The target is a DUF115 domain-containing protein from unclassified Candidatus Poseidoniales, possibly a single domain of it.

Target sequence: MAGLIRRMVLRPTEVAILGAAVEADEVLRVLERPALLVAADGSAGVLSTLPDSTAERAWSRLACIVSDGDGGQGTIEAVKRGIPVFLHAHGDNFAEWASLLEIAAGSATPSPLVLTHQTPTTIPGMHNPGGFTDGDRAACVVRSMGVPNEAITMLGTRIDVVGRWSGVTDPDTKMQKLQWMDRVLRTLEINY

Starting minibinder: MSPEKFVEILVRYVRRMLKNSSGDDSYENIERFLRIVVGIFRLFGIDSFEEIVKKLLRLFRRR

Folding the sequences together gives this model.
Amino acid sequence: MAGLIRRMVLRPTEVAILGAAVEADEVLRVLERPALLVAADGSAGVLSTLPDSTAERAWSRLACIVSDGDGGQGTIEAVKRGIPVFLHAHGDNFAEWASLLEIAAGSATPSPLVLTHQTPTTIPGMHNPGGFTDGDRAACVVRSMGVPNEAITMLGTRIDVVGRWSGVTDPDTKMQKLQWMDRVLRTLEINY
Amino acid sequence: MSPEKFVEILVRYVRRMLKNSSGDDSYENIERFLRIVVGIFRLFGIDSFEEIVKKLLRLFRRR
Repeated sequence: MAGLIRRMVLRPTEVAILGAAVEADEVLRVLERPALLVAADGSAGVLSTLPDSTAERAWSRLACIVSDGDGGQGTIEAVKRGIPVFLHAHGDNFAEWASLLEIAAGSATPSPLVLTHQTPTTIPGMHNPGGFTDGDRAACVVRSMGVPNEAITMLGTRIDVVGRWSGVTDPDTKMQKLQWMDRVLRTLEINY
Repeated sequence: MSPEKFVEILVRYVRRMLKNSSGDDSYENIERFLRIVVGIFRLFGIDSFEEIVKKLLRLFRRR
């Protein structure tokens, strides 16, 4: 955790948050700058669509994942690589985070898992960074580490479409959550 | 998944985290993680999982 925070703030560095609608060309453009990547939901999956050497550069810049555990192969690959995960805990995703724990335990470098929740109940030592979707939660996580708004770039964060890297979801429900995501990002004064 | 299987996974994860840490706060970080897991199971009323994780946590709180 301390290493992640130093990486984010010790050197003023752009943090690009990959949303569920992110495209490969957006990642390619960000890689031309000294930016760190943070992947929301299953968006780390976009990295496997890049040419192999470019994909490895992107993986080396991926500082953390923000997910509820159903982010698919991109999230699994990140855990295998030892990349920290901010894992949102809710009552019906226990099997998913147990699966990620098992993958981490079998990896060469076990991924640090930080459990988060969004209920009004306080669990001692657990982070509650805010957010309604993985995308706006990722922005909240990055802000909570001390990254200023002007250093945050939102990529593939859209309110008008369910992104390719979303988990399994009802489209109408997801579209409603995206409207709340817009409200959170406006409140944080983060452009996207 | 059974409570016993879940704790087996946790023990494996904890052992790996301890092996790959070189700082004095490694043990404290594992204790914090386990305390959060207990809290989650308590919050959602998953009593058998809560109890078995609490037994694991006792090994770290009294170190």

All structures and effects here are computed: a structural prediction, not a laboratory measurement, decides each outcome.

## Round 1: positions 16 and 49

Binding is evaluated for the binder mutations R16->E and F49->N, which are predicted to hurt it badly. In the starting design, R16 on helix 1 hydrogen-bonds to the backbone of target A105, S107 and A108, while F49 on helix 3 rests against target F94. Glutamate cannot donate hydrogen bonds as arginine does, and asparagine gives up the aromatic ring. Either loss could matter, but the variant cannot be placed reliably on the target.

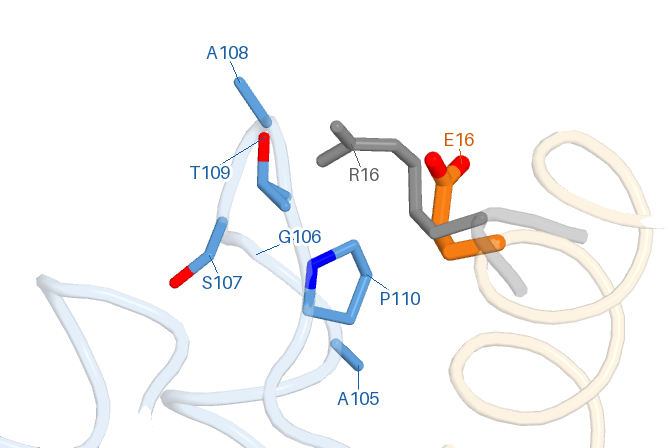
R16->E beside target A105 to P110, with the old side chain in gray, the new one in orange and the target's residues in blue. Each close-up shows one of several predicted models, with close polar atoms joined by dashes; a bond that most other predictions lack is treated as absent in the text.

## Round 2: positions 1 and 49

With M1->F and F49->W, the modelled complex seems more loosely bound. Binder M1 lies against target F94 and A98; phenylalanine keeps F94 and trades A98 for A95. W49 loses the contact that F49 makes with target F94, which suggests that a larger ring does not simply fill the same place.

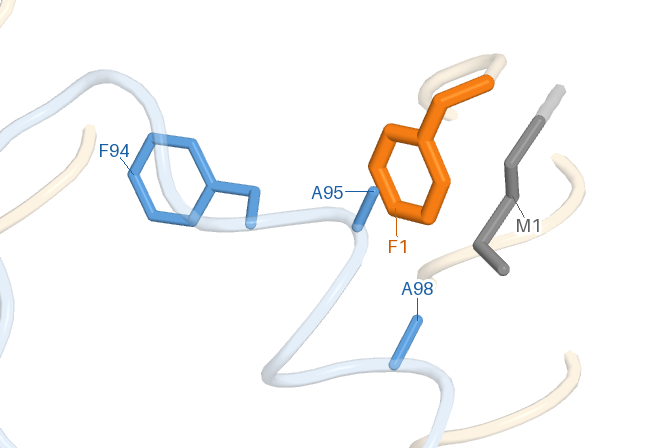
M1->F with target F94, A95 and A98.

## Round 3: positions 17 and 44

A quick pass on M17->Y and F44->I predicts weaker binding. Binder M17, on helix 1, sits against target P110 and P112, and F44, on helix 2, covers target H90 and G91. A rigid ring or a branched side chain may fit these loop surfaces less well, though the variant's placement is too uncertain to tell.

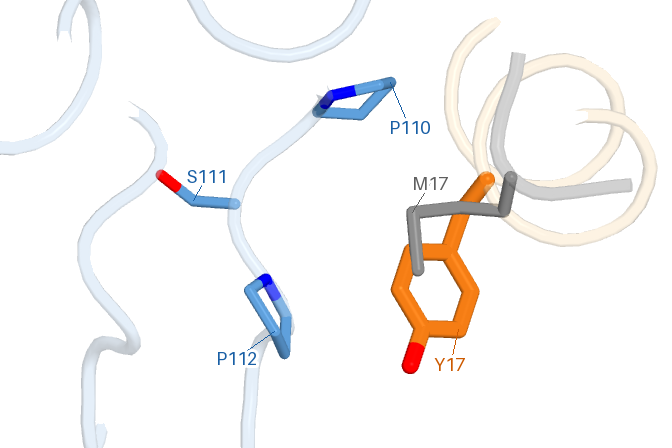
M17->Y with target P110, S111 and P112.

## Round 4: positions 10, 16 and 32

Binding is evaluated for L10->Q, R16->W and R32->Q, which together are expected to weaken it sharply. Binder L10 only grazes target L101, as R32 does target G125. R16 has the most to lose, since bulky tryptophan is unlikely to reproduce its backbone hydrogen bonds. That remains an inference, with no dependable model of this complex.

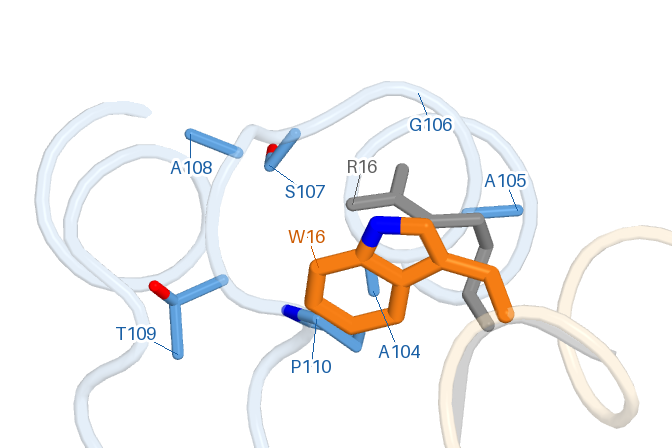
R16->W near target A104 to P110, with the variant laid onto the earlier design's pose.

## Round 5: positions 10 and 13

With L10->I and Y13->R, the complex is predicted to be far more loosely bound, and no clear binding arrangement emerges. Binder Y13 nestles against target L101, A104 and L113 and hydrogen-bonds to the backbone of S111 and L113. Arginine replaces that ring with a flexible, charged chain in a largely nonpolar site. This looks costlier than the conservative change at 10, although the two are not separated.

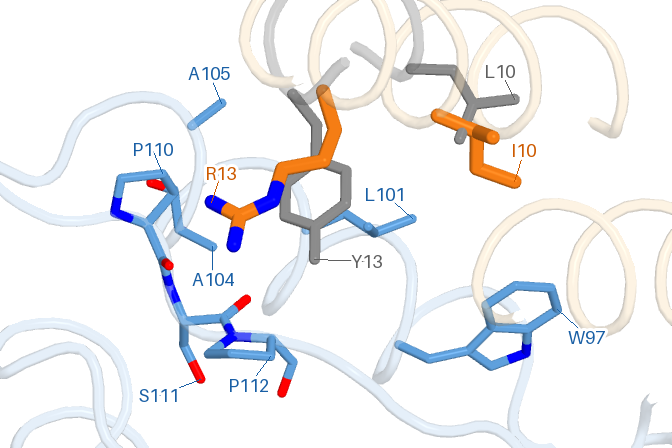
Y13->R and L10->I, laid onto the earlier design's pose, near target W97, L101, A104 and P110 to P112.

## Round 6: positions 16 and 32

A quick pass on R16->N and R32->E suggests that they help predicted binding. N16 keeps the hydrogen bonds to the backbone of target A105 and S107, and exchanges A108 for A104. A short amide plausibly suits the spot where this target helix ends and leaves carbonyls exposed. E32 makes no lasting contact, and binder I36 and I40 lose some packing around target G125 and M126, so the contacts do not fully explain the gain. Both mutations carry forward into the running best.

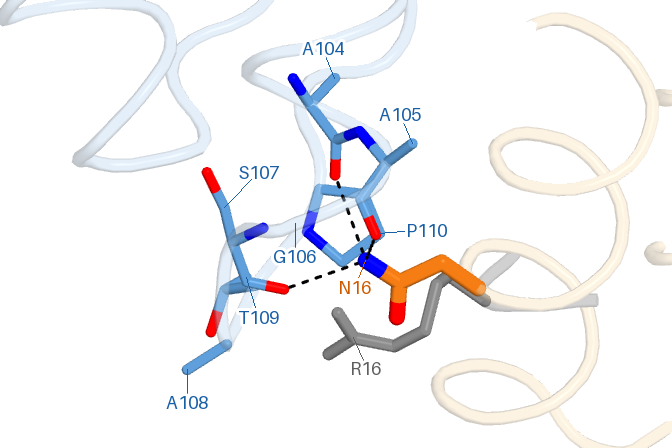
R16->N with target A104 to P110.

## Round 7: positions 16 and 49

Binding is evaluated for N16->I and F49->M, which are computed to hurt it greatly relative to the new running best. Isoleucine has no polar group to offer the backbone of target A104, A105 and S107, and methionine removes the binder ring next to target F94. The variant has no trustworthy placement, so either could be responsible.

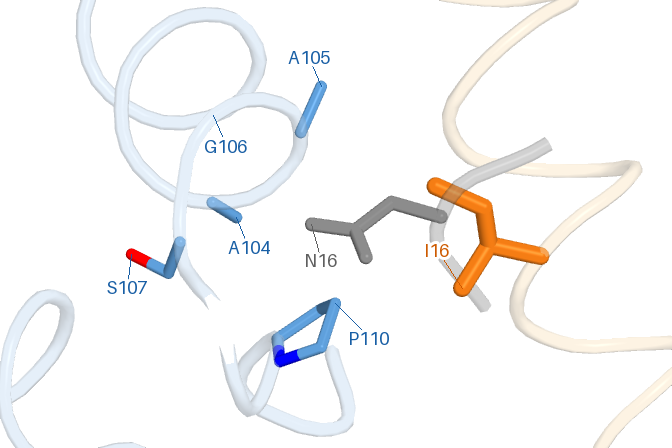
N16->I with target A104 to S107 and P110.

## Round 8: positions 16, 33 and 44

With N16->T, F33->I and F44->H, the modelled complex seems much more loosely bound, and its geometry is uncertain. Threonine is polar, but may be too short to bridge the target backbone as N16 does. Binder F33, on helix 2, also gives up the ring that meets target L115, and H44 puts a more polar ring where F44 meets target H90 and G91.

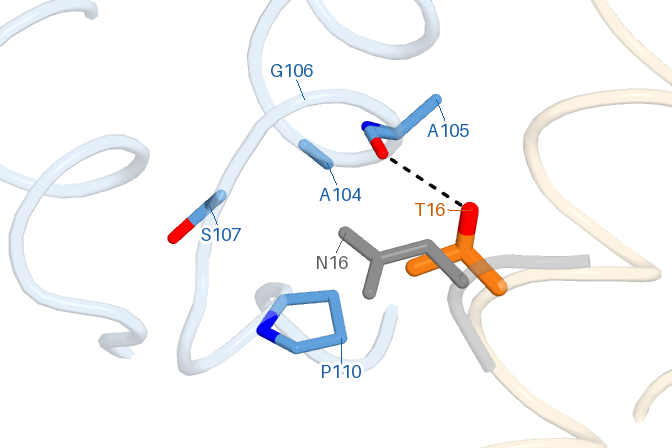
N16->T with target A104 to S107 and P110.

## Round 9: positions 33 and 46

A quick pass on F33->I and I46->V predicts a large loss of binding, again without a credible docked structure. Binder I46, in the loop after helix 2, has no consistent target contact to lose, whereas F33 leans on target L115. F33->I is common to this round and the last, which points to a need for the ring's reach without proving it.

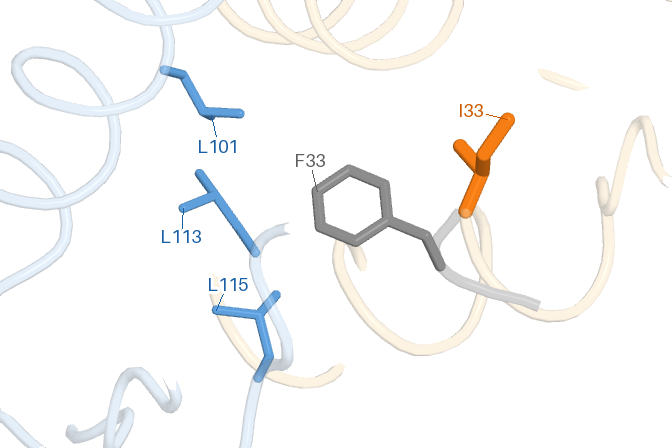
F33->I near target L101, L113 and L115, with the variant laid onto the earlier design's pose.

## Round 10: positions 39 and 46

Binding is evaluated for G39->S and I46->M, which are predicted to help it greatly. M46 reaches target F94, which I46 does not, probably because a long, unbranched side chain can extend from the loop to the ring. S39 makes no persistent contact here, though replacing glycine may steady helix 2. Elsewhere, binder M17 regains target P112 and N16 loses its packing against target A105. The pair shares the credit and joins the running best.

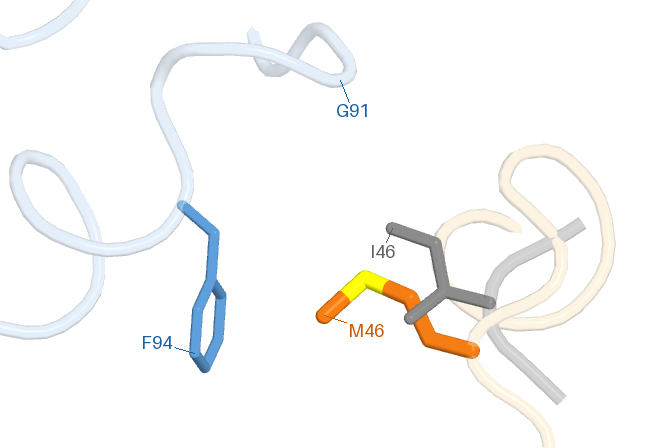
I46->M with target G91 and F94.

## Round 11: positions 41 and 49

With F41->V and F49->H, the predicted complex seems more loosely bound. Binder F41, on helix 2, sits against target F94 and W97, but V41 merely brushes F94, as does H49. Binder M1 also loses F94, and F6 loses target A98. The salt bridge to target E102 passes from binder R12 to K5. Despite small gains at binder Y13 and I40, the thinner cover around target F94 is the likely cost.

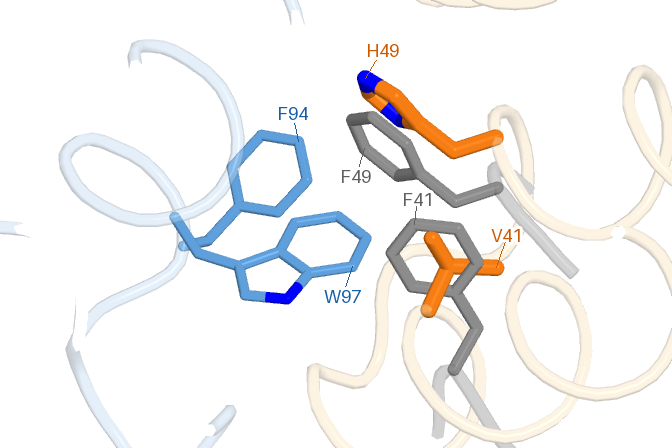
F41->V and F49->H with target F94 and W97.

## Round 12: positions 29, 36 and 44

A quick pass on N29->E, I36->G and F44->E predicts stronger binding. All three lie on helix 2. Where N29 has no regular partner, E29 touches the target's M1 and hydrogen-bonds to its backbone. E44 trades the packing of F44 against target A89 and H90 for a hydrogen bond to the G91 backbone, though it sits near the like charge of target D92.

G36 gives up the firm contact of I36 with target L115 and only skims L115 and P124 to M126. Removing that bulk may let the helix settle closer: binder E32 now meets target G125, and F33 meets target L101. Binder M1, I40 and L43 lose some packing. No single mutation can be credited, and all three enter the running best.

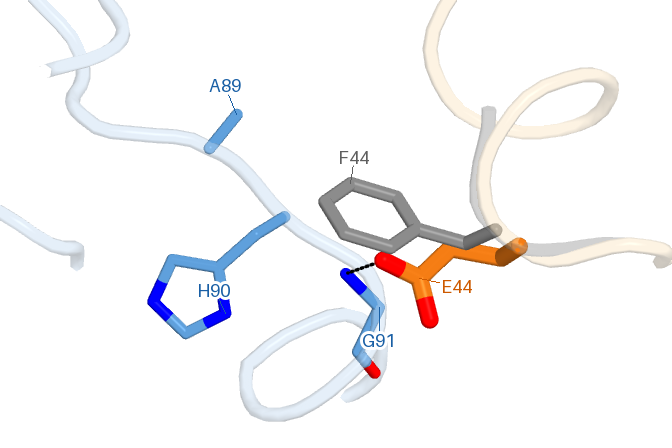
F44->E with target A89, H90 and G91.

## Round 13: positions 20 and 37

Binding is evaluated for N20->L and V37->A, which are expected to hurt it. Binder N20, on helix 1, hydrogen-bonds to the backbone of target A108 and touches P110; L20 contacts only T109. Binder N16 also loses its bond to target A104, and I40 loses target H90, although K5 gains a salt bridge to target E102. A37, like V37, only grazes target W97 and L115, so any cost there may be indirect.

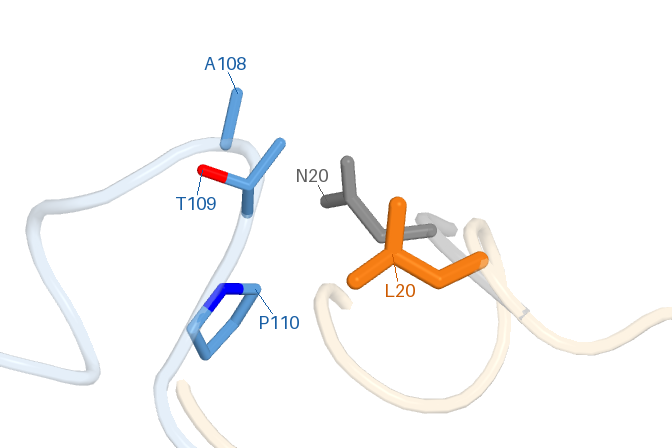
N20->L with target A108, T109 and P110.

## Round 14: positions 29, 40 and 52

With E29->A, I40->V and I52->A, the modelled complex seems just as tightly bound, and the running best stays. Binder V40 keeps the contacts of I40 with target A89, H90, W97 and M126, and S39 picks up M126. Position 52, on helix 3, stays clear of the target. A29 loses the hydrogen bond to the target's M1, so that bond appears dispensable.

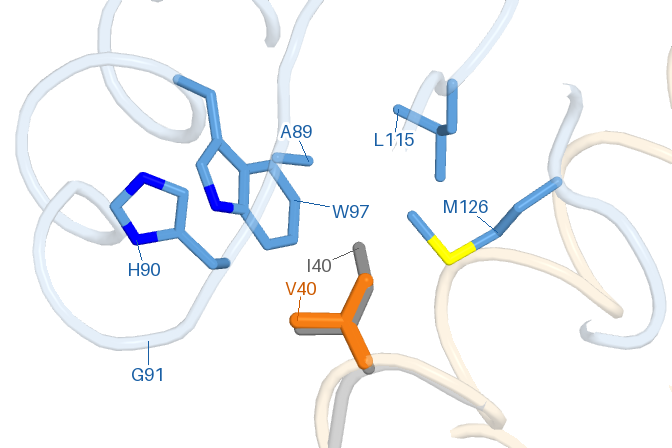
I40->V with target A89 to G91, W97, L115 and M126.

## Round 15: positions 8, 9 and 20

A quick pass on E8->R, I9->V and N20->L finds them about neutral for predicted binding, so none is kept. Binder position 8 stays off the target, and V9 retains the contacts of I9 with target L101 and E102. L20 again costs the hydrogen bonds to target A108 and, through N16, A104, but now keeps P110. New links from binder K5 to target E102 and from R12 to the target A105 backbone may compensate. N20->L therefore need not lower predicted binding in every combination.

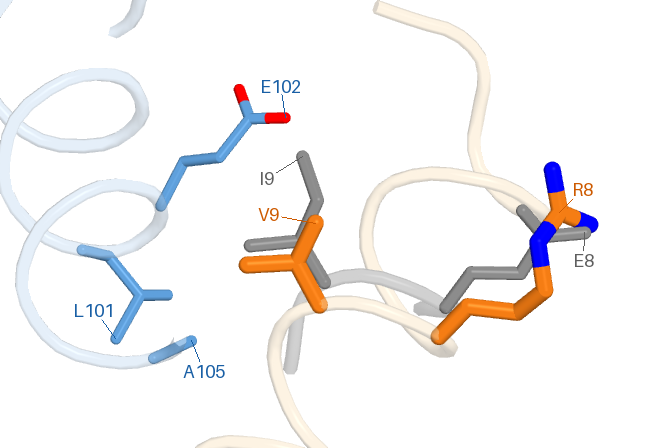
I9->V and E8->R with target L101, E102 and A105.

## Round 16: positions 9 and 39

Binding is evaluated for I9->V and S39->L, which are predicted to hurt it. V9 again holds target L101 and E102. In the running best, binder S39 hydrogen-bonds to the backbone of target P124, and leucine loses that bond without making a contact of its own. Binder E32 and R35 also part from target G125 and P124, and Y13 from target P110, while I40 gains target L115. Since V9 is tolerated in round 15, L39 is the likelier cause.

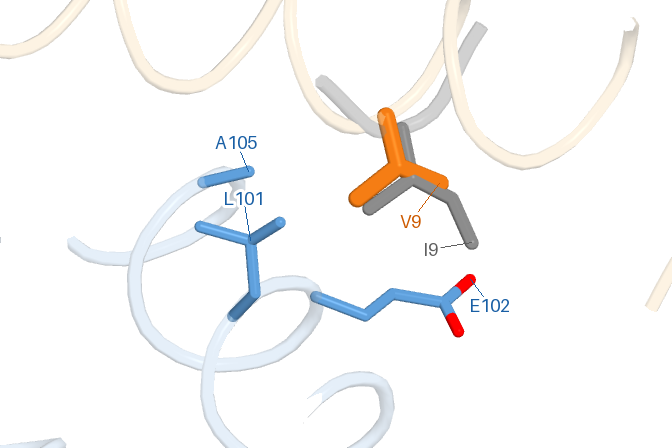
I9->V with target L101, E102 and A105.

## What the predictions favor

The overall best is the round 12 design, which carries R16->N, N29->E, R32->E, I36->G, G39->S, F44->E and I46->M. Its interface is modelled with confidence, and its predicted binding is far better than that of the start.

Final sequence: MSPEKFVEILVRYVRNMLKNSSGDDSYEEIEEFLRGVVSIFRLEGMDSFEEIVKKLLRLFRRR

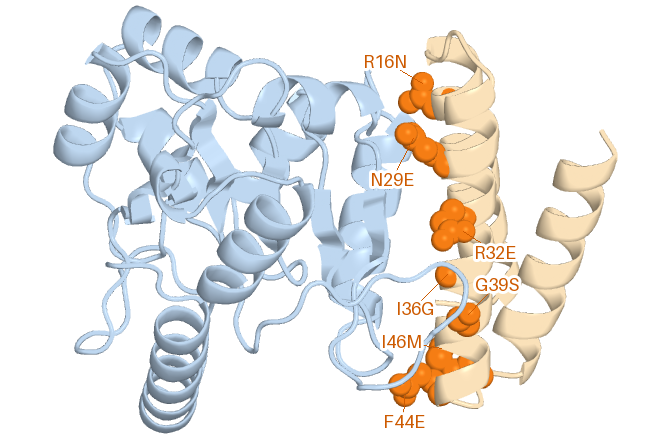
The whole final complex, with the target in pale blue, the binder in pale orange and the side chains that differ from the start as orange spheres.

The predictions favor a nonpolar core over target F94, W97, L101, L113 and L115. Binder F6, Y13, F33 and F41 supply aromatic rings, with F49 and a long, flexible M46 also against target F94. Binder positions 9 and 40 appear to accept either isoleucine or valine, and M17 covers target P110 and P112.

Around that core, they favor polar groups that reach the target's backbone: binder Y13 to target S111 and L113, N16 to A104, A105 and S107, S39 to P124, and E44 to G91. The hydrogen bonds from binder N20 and E29 seem less essential, and glycine is accepted at 36.

Because the mutations come in groups, the cautions are inferences. The predictions argue against glutamate, threonine or hydrophobic residues at binder position 16, arginine at 13 and leucine at 39. They also argue against smaller aliphatic side chains at 33 and 41, and against replacing F49.